# Substitutions in a minibinder against a DUF5615 protein

The target was a bacterial DUF5615 domain-containing protein.

Target sequence: MAIALYMDVHVPQAITDQLRRRGIDVLTAIEDSSAELTDEALLERASSLGRVLFTQDIRFKALAEDWQRQERPFAGLIFGHQLGGTLGQFVKDLELIALASESEEWLNVVDYLPF

Starting minibinder: MSKKEREAYELKLLLFKARIQQFERELGIELSEEEQEEGAKLLVKAKKALGSKVEIEQAVKDFYRAKKGPIPNQ

Backbone model:
């Protein structure tokens, strides 16, 4: 089964919209009424929903890496370097990840886009 | 193999090939299209976890060394 994504507050809506048009299961922090949560609480929220979190914030990536070192479980985080690719490239990379992966493959994983 | 299984296999090949290309840039190495495809097939056969970046990177290094010798920046 394709994985479901959870989009950080600051992720451009265009990425979310394009992923949804491609049939990817996406929830945003805004839609989840979670826009005011700390990054830690947001990672916990996405994980409780079994969704892999996507962010373009390097500090959020660092938080998840700290959780890896603490052996604190989470459902996975994908960091998209804001200057490293176009919105279209992130959509293509995220679609490929979502369609090619299973949730278990992303448990406690921090990854980096674009490819 | 069913249509669904074939589509899933092709998607995994595409993802691993994208990952190999990412590591080519990060490591400063070059693999031909044929070598990238071969490497992706080996990763699928080895049942590597798609999110296990460290293990996939090591496998790519090993593959490159076997094909072309030492990695230039190591």
């Amino acid at each position: 089964m394709a994985i479901a994504l959870y989009m950080d507050v600051h992720v451009p809506q265009a990425i979310t919209d394009q992923l949804r048009r491609r049939g990817i299961d996406v929830l945003t922090a805004i839609e989840d009424s979670s826009a005011e949560l700390t990054d830690e609480a947001l990672l916990e929220r996405a994980s409780s929903l079994g969704r892999v979190l996507f962010t373009q914030d390097i500090r959020f990536k660092a938080l998840a890496e700290d959780w890896q070192r603490q052996e604190r479980p989470f459902a996975g985080l994908i960091f998209g370097h804001q200057l490293g690719g176009t919105l279209g490239q992130f959509v293509k990379d995220l679609e490929l990840i979502a369609l090619a992966s299973e949730s278990e493959e992303w448990l406690n994983v921090v990854d980096y886009l674009p490819f | 193999m069913s249509k669904k299984e074939r589509e899933a296999y092709e998607l995994k090949l595409l993802l691993f090939k994208a990952r190999i290309q990412q590591f080519e840039r990060e490591l400063g190495i070059e693999l031909s299209e044929e070598e990238q495809e071969e490497g992706a097939k080996l990763l699928v056969k080895a049942k590597k976890a798609l999110g296990s970046k460290v293990e996939i990177e090591q496998a790519v290094k090993d593959f490159y060394r076997a094909k072309k010798g030492p990695i230039p920046n190591q």

All structures and binding outcomes described here were computed, not measured.

## L11V + K12R + G51L

In the starting binder, L11 rested against target L99 and A100, K12 hydrogen-bonded to the backbone of target A100 and paired with E105, and loop residue G51 grazed target E105 and V109. This mutant weakened predicted affinity, so the start remained the working design. V11 and R12 kept the same partners, while L51 made no lasting contact. The contacts did not explain the loss.

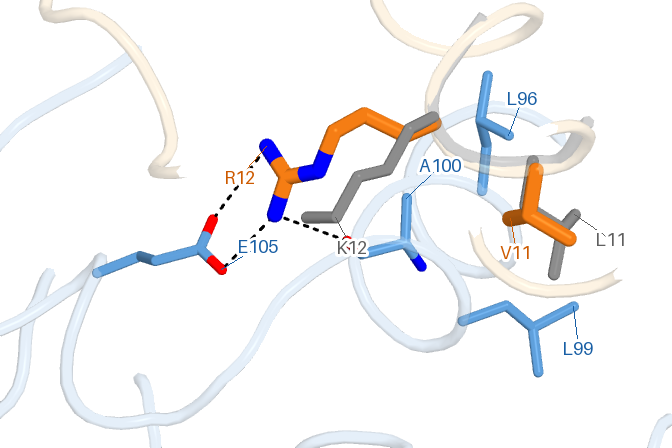
L11V and K12R near target L96, L99, A100 and E105, with old side chains gray, new ones orange and target residues blue. Here and below, any dashes link polar atoms that lie close in one sampled model; a bond that most other predictions lack is treated as absent in the text.

## Q22K + K47I + A49E

Q22, on binder helix 1, hydrogen-bonded to the target backbone at Y112 and P114 and touched F115. On helix 2, K47 had no stable partner and A49 brushed target E105. Compared with the working design, this mutant was predicted to bind better, and all three substitutions were kept.

K22 gave up the bond to target P114 but added a salt bridge to D111 and packing against Y112. I47 lay against target E105. The new charge pair was a plausible source of the gain, though no substitution was tested alone.

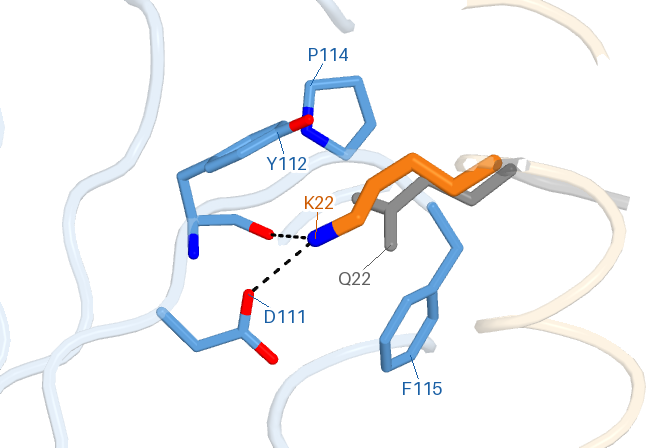
Q22K beside target D111, Y112, P114 and F115.

## L11I

L11, on binder helix 1, contacted target L99 and A100. The binder carrying L11I underperformed the working design in modelled binding and was dropped. I11 reached the same residues, but binder L14 lost its contact with target L96. Branching close to the backbone may have fitted this hydrophobic patch less well.

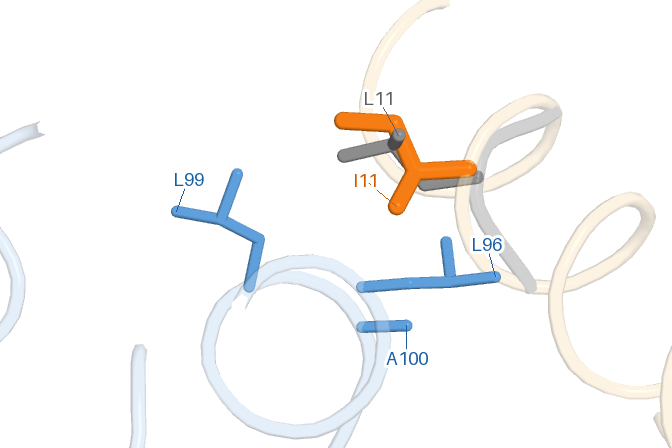
L11I beside target L96, L99 and A100.

## K12Y + L15V + E26I

Along binder helix 1, K12 engaged target A100 and E105, L15 nestled among target L96, I97, A100 and F115, and E26 hydrogen-bonded to target Y112. In short, the prediction was far worse, and the mutant was discarded. It could not be placed reliably on the target, so its contacts were unknown. Losing a salt bridge, a hydrogen bond or hydrophobic bulk could each have contributed.

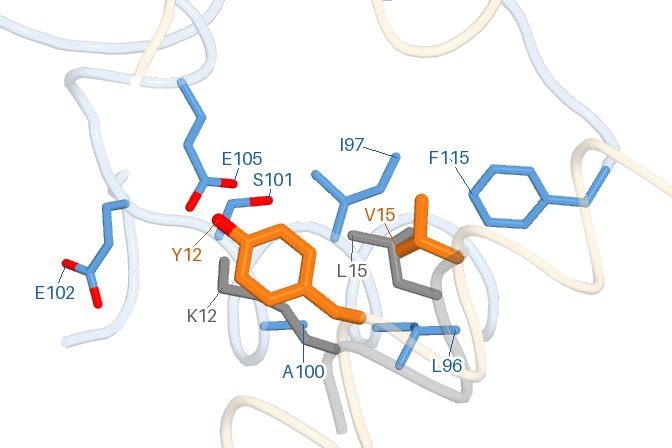
L15V and K12Y laid onto the earlier design's pose, near target L96, A100, E105 and F115.

## A18R + E24M + P70K

Binder A18 touched target F115, while E24 on helix 1 and P70 in a loop had no regular partners. With these substitutions, predicted affinity fell, and the working design stood. R18 still touched target F115, and M24 and K70 remained unengaged. Binder S52 gained contact with target E104 as I47 lost target E105. This suggested a shift in seating, perhaps to accommodate a long, charged side chain beside an aromatic ring.

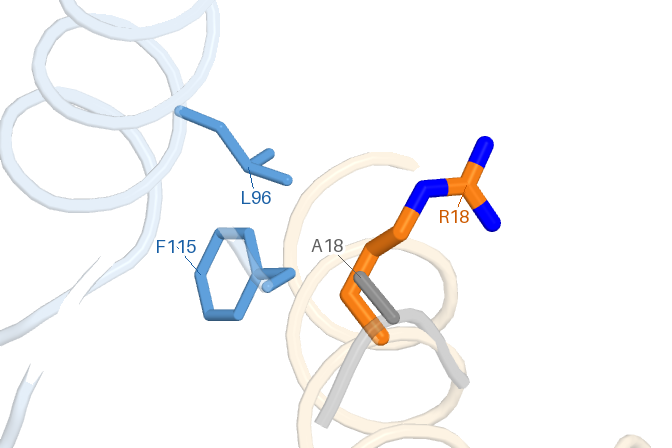
A18R beside target L96 and F115.

## A18F

The methyl group of binder A18 met only target F115. Phenylalanine here left predicted affinity about as it was and was not adopted. F18 reached both target L96 and F115, but binder L15 lost contact with target I97. The gain and loss in packing may have cancelled out.

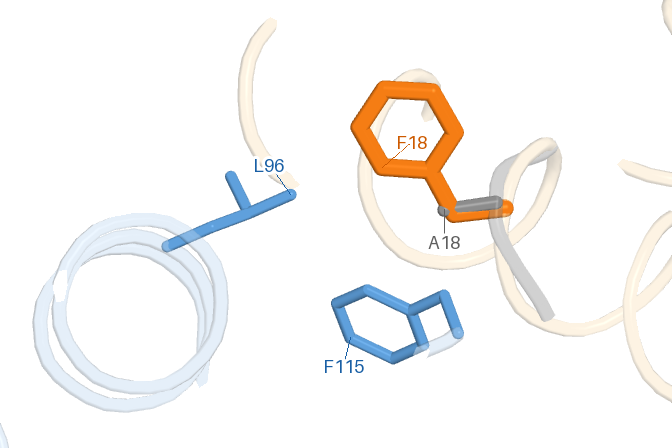
A18F beside target L96 and F115.

## A18R + K22H + S52G

Binder A18 touched target F115, and K22 engaged target D111, Y112 and F115. Loop residue S52 lay against target E105 and L107, hydrogen-bonding to the latter's backbone. Set against the working design, the mutant's computed binding was far worse, and it was rejected.

R18 kept target F115. H22 still leaned on target Y112 and F115 but made neither the salt bridge nor the backbone hydrogen bond. G52 only skimmed target E105, and binder E26 lost its bond to target Y112. These combined polar losses probably contributed to the drop.

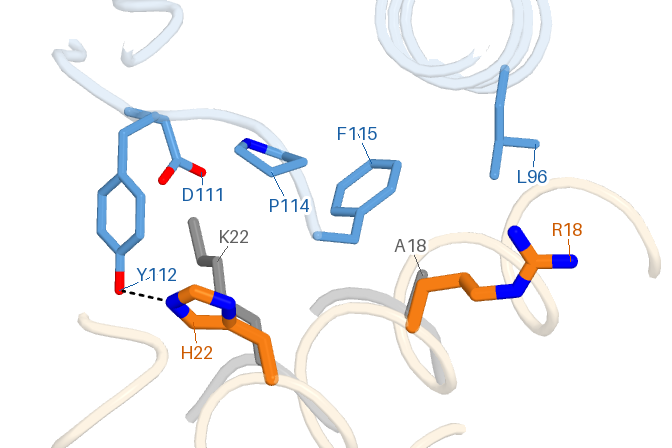
K22H and A18R near target L96, D111, Y112 and F115.

## A18L

Binder position 18 was still an alanine facing target F115. The leucine mutant outperformed the working design in predicted binding and replaced it. L18 stayed on target F115, while binder L11 gained target L96 and binder L15 lost target I97. Leucine may have covered the ring more fully than alanine while fitting more easily than phenylalanine.

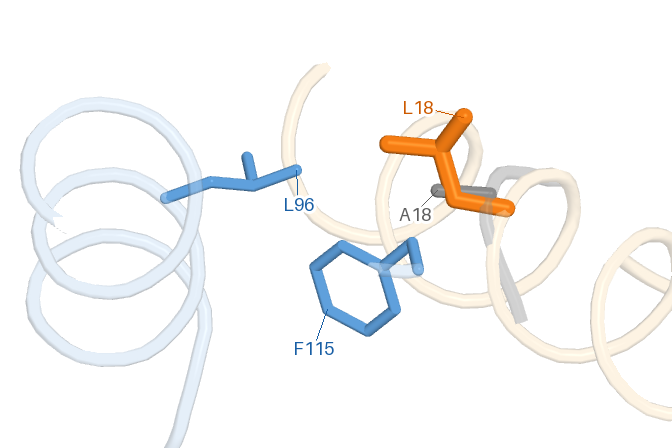
A18L beside target L96 and F115.

## E55D

E55 sat in a binder loop without lasting target contact. In a word, the predicted effect of E55D was neutral, and the working design kept its glutamate. D55 also found no partner, as might be expected when an acid outside the interface is merely shortened.

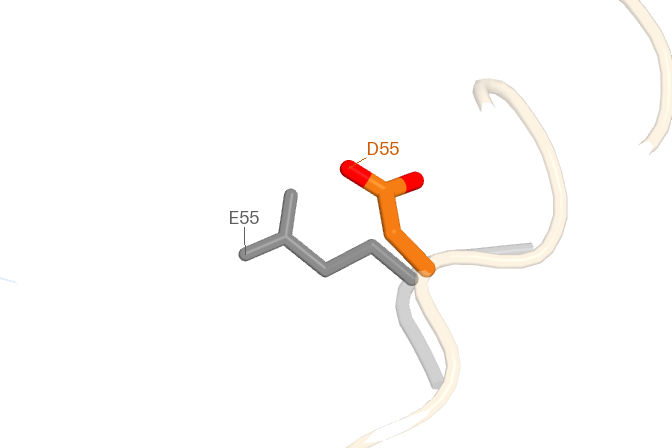
E55D, with no target residue close enough to be drawn.

## L15I

Binder L15 fitted between target L96, A100 and F115. When it became isoleucine, predicted affinity fell sharply, so leucine stayed. No dependable bound arrangement emerged. Because the two residues are similarly hydrophobic isomers, shape was the likely cause: isoleucine branches nearer the backbone, packs differently and is less suited to a helix.

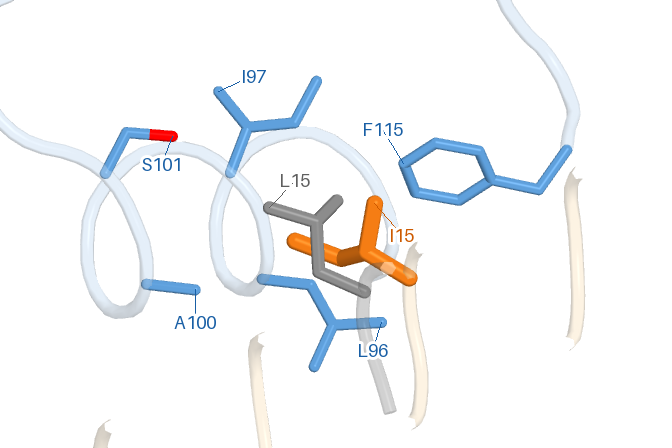
L15I near target L96, I97, A100 and F115.

## L11M + L18I + R19K

Binder L11 now touched target L96 and A100. L18 and R19 both lay against target F115, and R19 also paired with target D111. The three substitutions greatly weakened predicted affinity and were not kept. M11 contacted only target L99, whereas I18 and K19 retained their partners. The altered packing at position 11 was the most visible change, but a poorer fit at 18 or 19 could not be excluded.

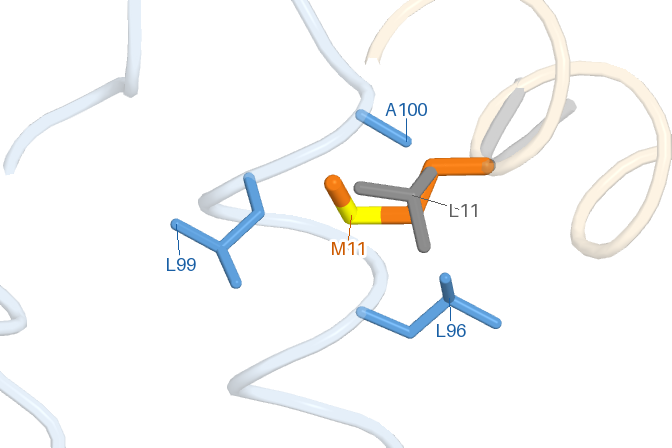
L11M beside target L96, L99 and A100.

## K12Y + R25N + E26I

Binder K12 bonded to target A100 and E105, R25 to the backbone of target F115, and E26 to target Y112, which it also rested against. Relative to the working design, modelled binding was far worse, and the mutant was set aside. No trustworthy complex was obtained. The earlier mutant containing K12Y + E26I had behaved alike, which cast suspicion on that pair without isolating either member.

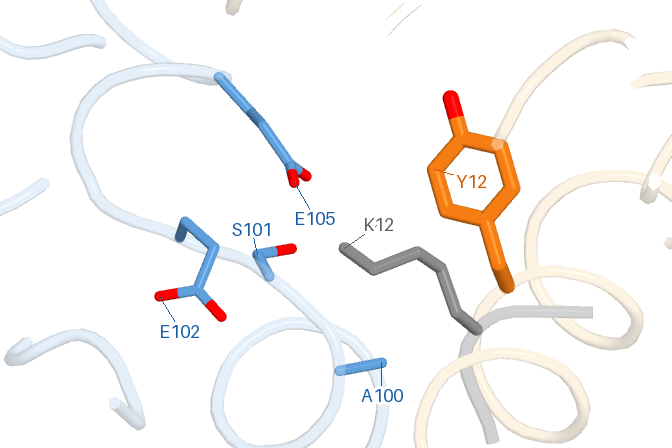
K12Y laid onto the earlier design's pose, near target A100, S101, E102 and E105.

## F16Q + E30S + E55D

Binder F16, on helix 1, and loop residues E30 and E55 all lacked persistent target contacts. The binder carrying these substitutions surpassed the working design in predicted binding, and all three were carried forward.

The new residues did not engage the target either, although binder K12 switched its salt bridge from target E105 to E102. E55D alone had been neutral, which pointed to F16Q, E30S or the combination. The effect was presumably indirect, and the contacts offered no clear explanation.

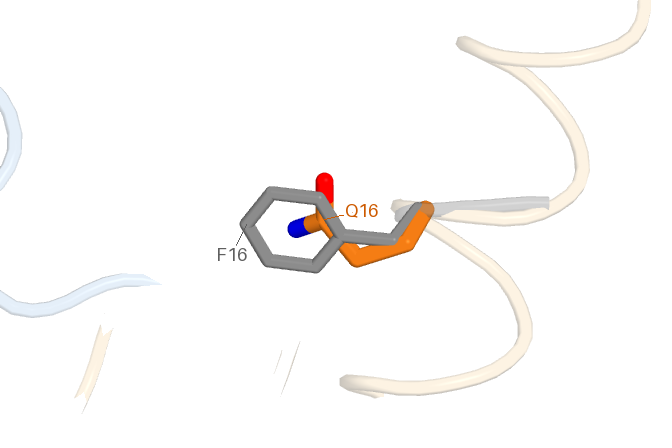
F16Q, with no target residue close enough to be drawn.

## I47R

I47, on binder helix 2, leaned on target E105. Put simply, the prediction for arginine was worse, and isoleucine was retained. R47 kept the packing and even added a salt bridge and a backbone hydrogen bond to target E105, so the contacts did not account for the result. The cost of desolvating and ordering a flexible, charged side chain may have outweighed the new bonds.

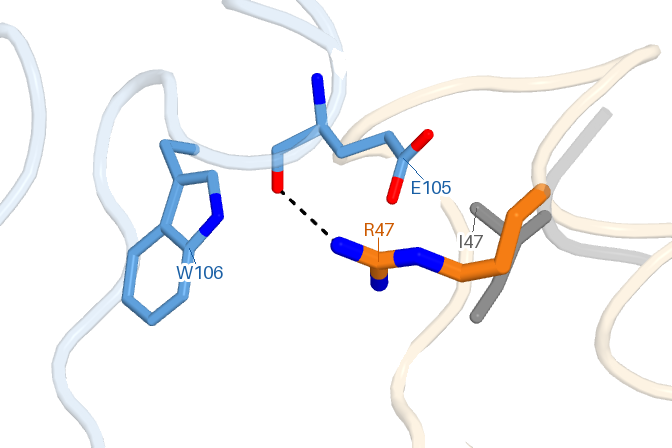
I47R beside target E105 and W106.

## L14M + R19K + K22L

Binder L14 touched target L96. R19 and K22 both paired with target D111 and contacted F115, and K22 also bonded to and rested on target Y112. With these substitutions, computed affinity dropped steeply, and the working design was unchanged. M14 and K19 kept their partners, but L22 retained only packing against target Y112. Losing the interactions of K22 was a likely cause, although R19K had also appeared in an earlier large predicted loss.

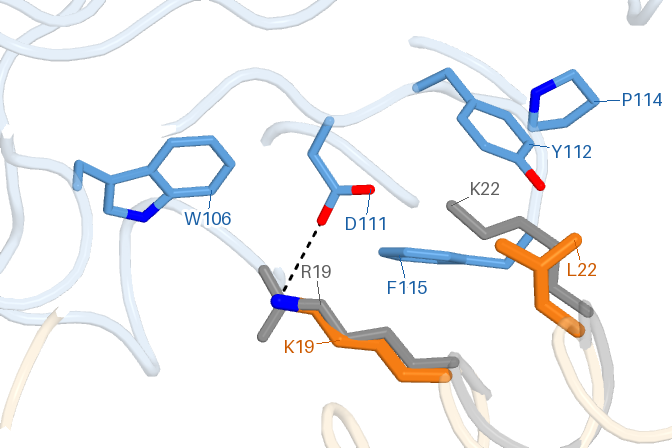
K22L and R19K near target D111, Y112, P114 and F115.

## L15D + L18F + I47V

Binder L15 sat against target L96, A100 and F115, L18 against target F115, and I47 against target E105. This mutant severely weakened predicted affinity and was dropped. Its position on the target could not be established. Placing a carboxylate in the hydrophobic site of L15 was the likeliest problem, given that even isoleucine was poorly tolerated there, but the other substitutions may have added to it.

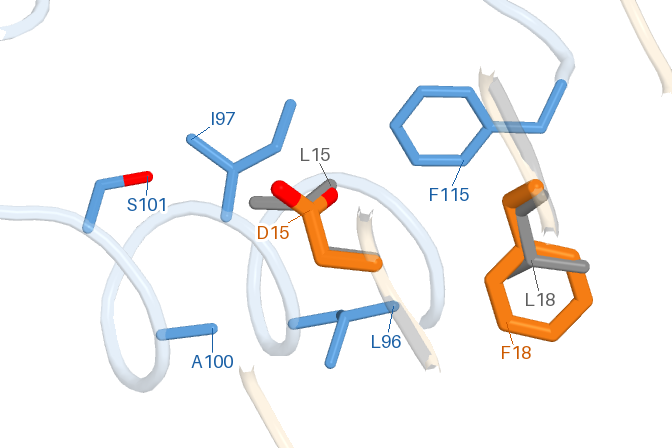
L15D and L18F laid onto the earlier design's pose, near target L96, I97, A100 and F115.

## Final design: F16Q + A18L + Q22K + E30S + K47I + A49E + E55D

The best design overall was the one reached with F16Q + E30S + E55D, on top of Q22K + K47I + A49E and A18L. It was predicted to bind far better than the start, and its interface was modelled with confidence.

Final sequence: MSKKEREAYELKLLLQKLRIQKFERELGISLSEEEQEEGAKLLVKAIKELGSKVDIEQAVKDFYRAKKGPIPNQ

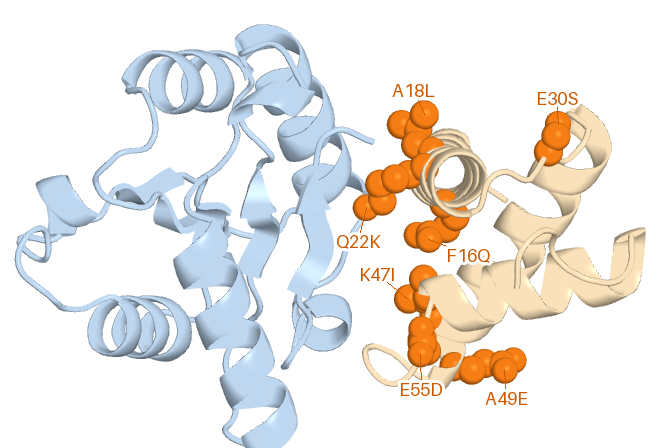
The final complex, with the target pale blue, the binder pale orange and side chains that differ from the start as orange spheres.

## What the predictions favored

The predictions favored a binder helix presenting leucines at 11, 14, 15 and 18 to the hydrophobic surface of target L96, A100 and F115. Shape mattered: isoleucine lowered predicted binding at 11 and did so drastically at 15, while at 18 leucine improved on alanine and phenylalanine did not.

Around this core, the favored design used charged side chains. Binder K12 met the target A100 backbone and a nearby glutamate, R19 and K22 paired with target D111, R25 bonded to the target F115 backbone, and K22 and E26 bonded to target Y112. Binder I47 and S52 formed a second patch at target E105 and L107. Apart from I47, these residues were only ever changed in combinations, so their individual importance was less certain.

The predictions argued against β-branched residues at 11 and 15, an acid at 15, arginine at 47 despite its added bonds, and combinations that removed the polar contacts of K12, K22 or E26.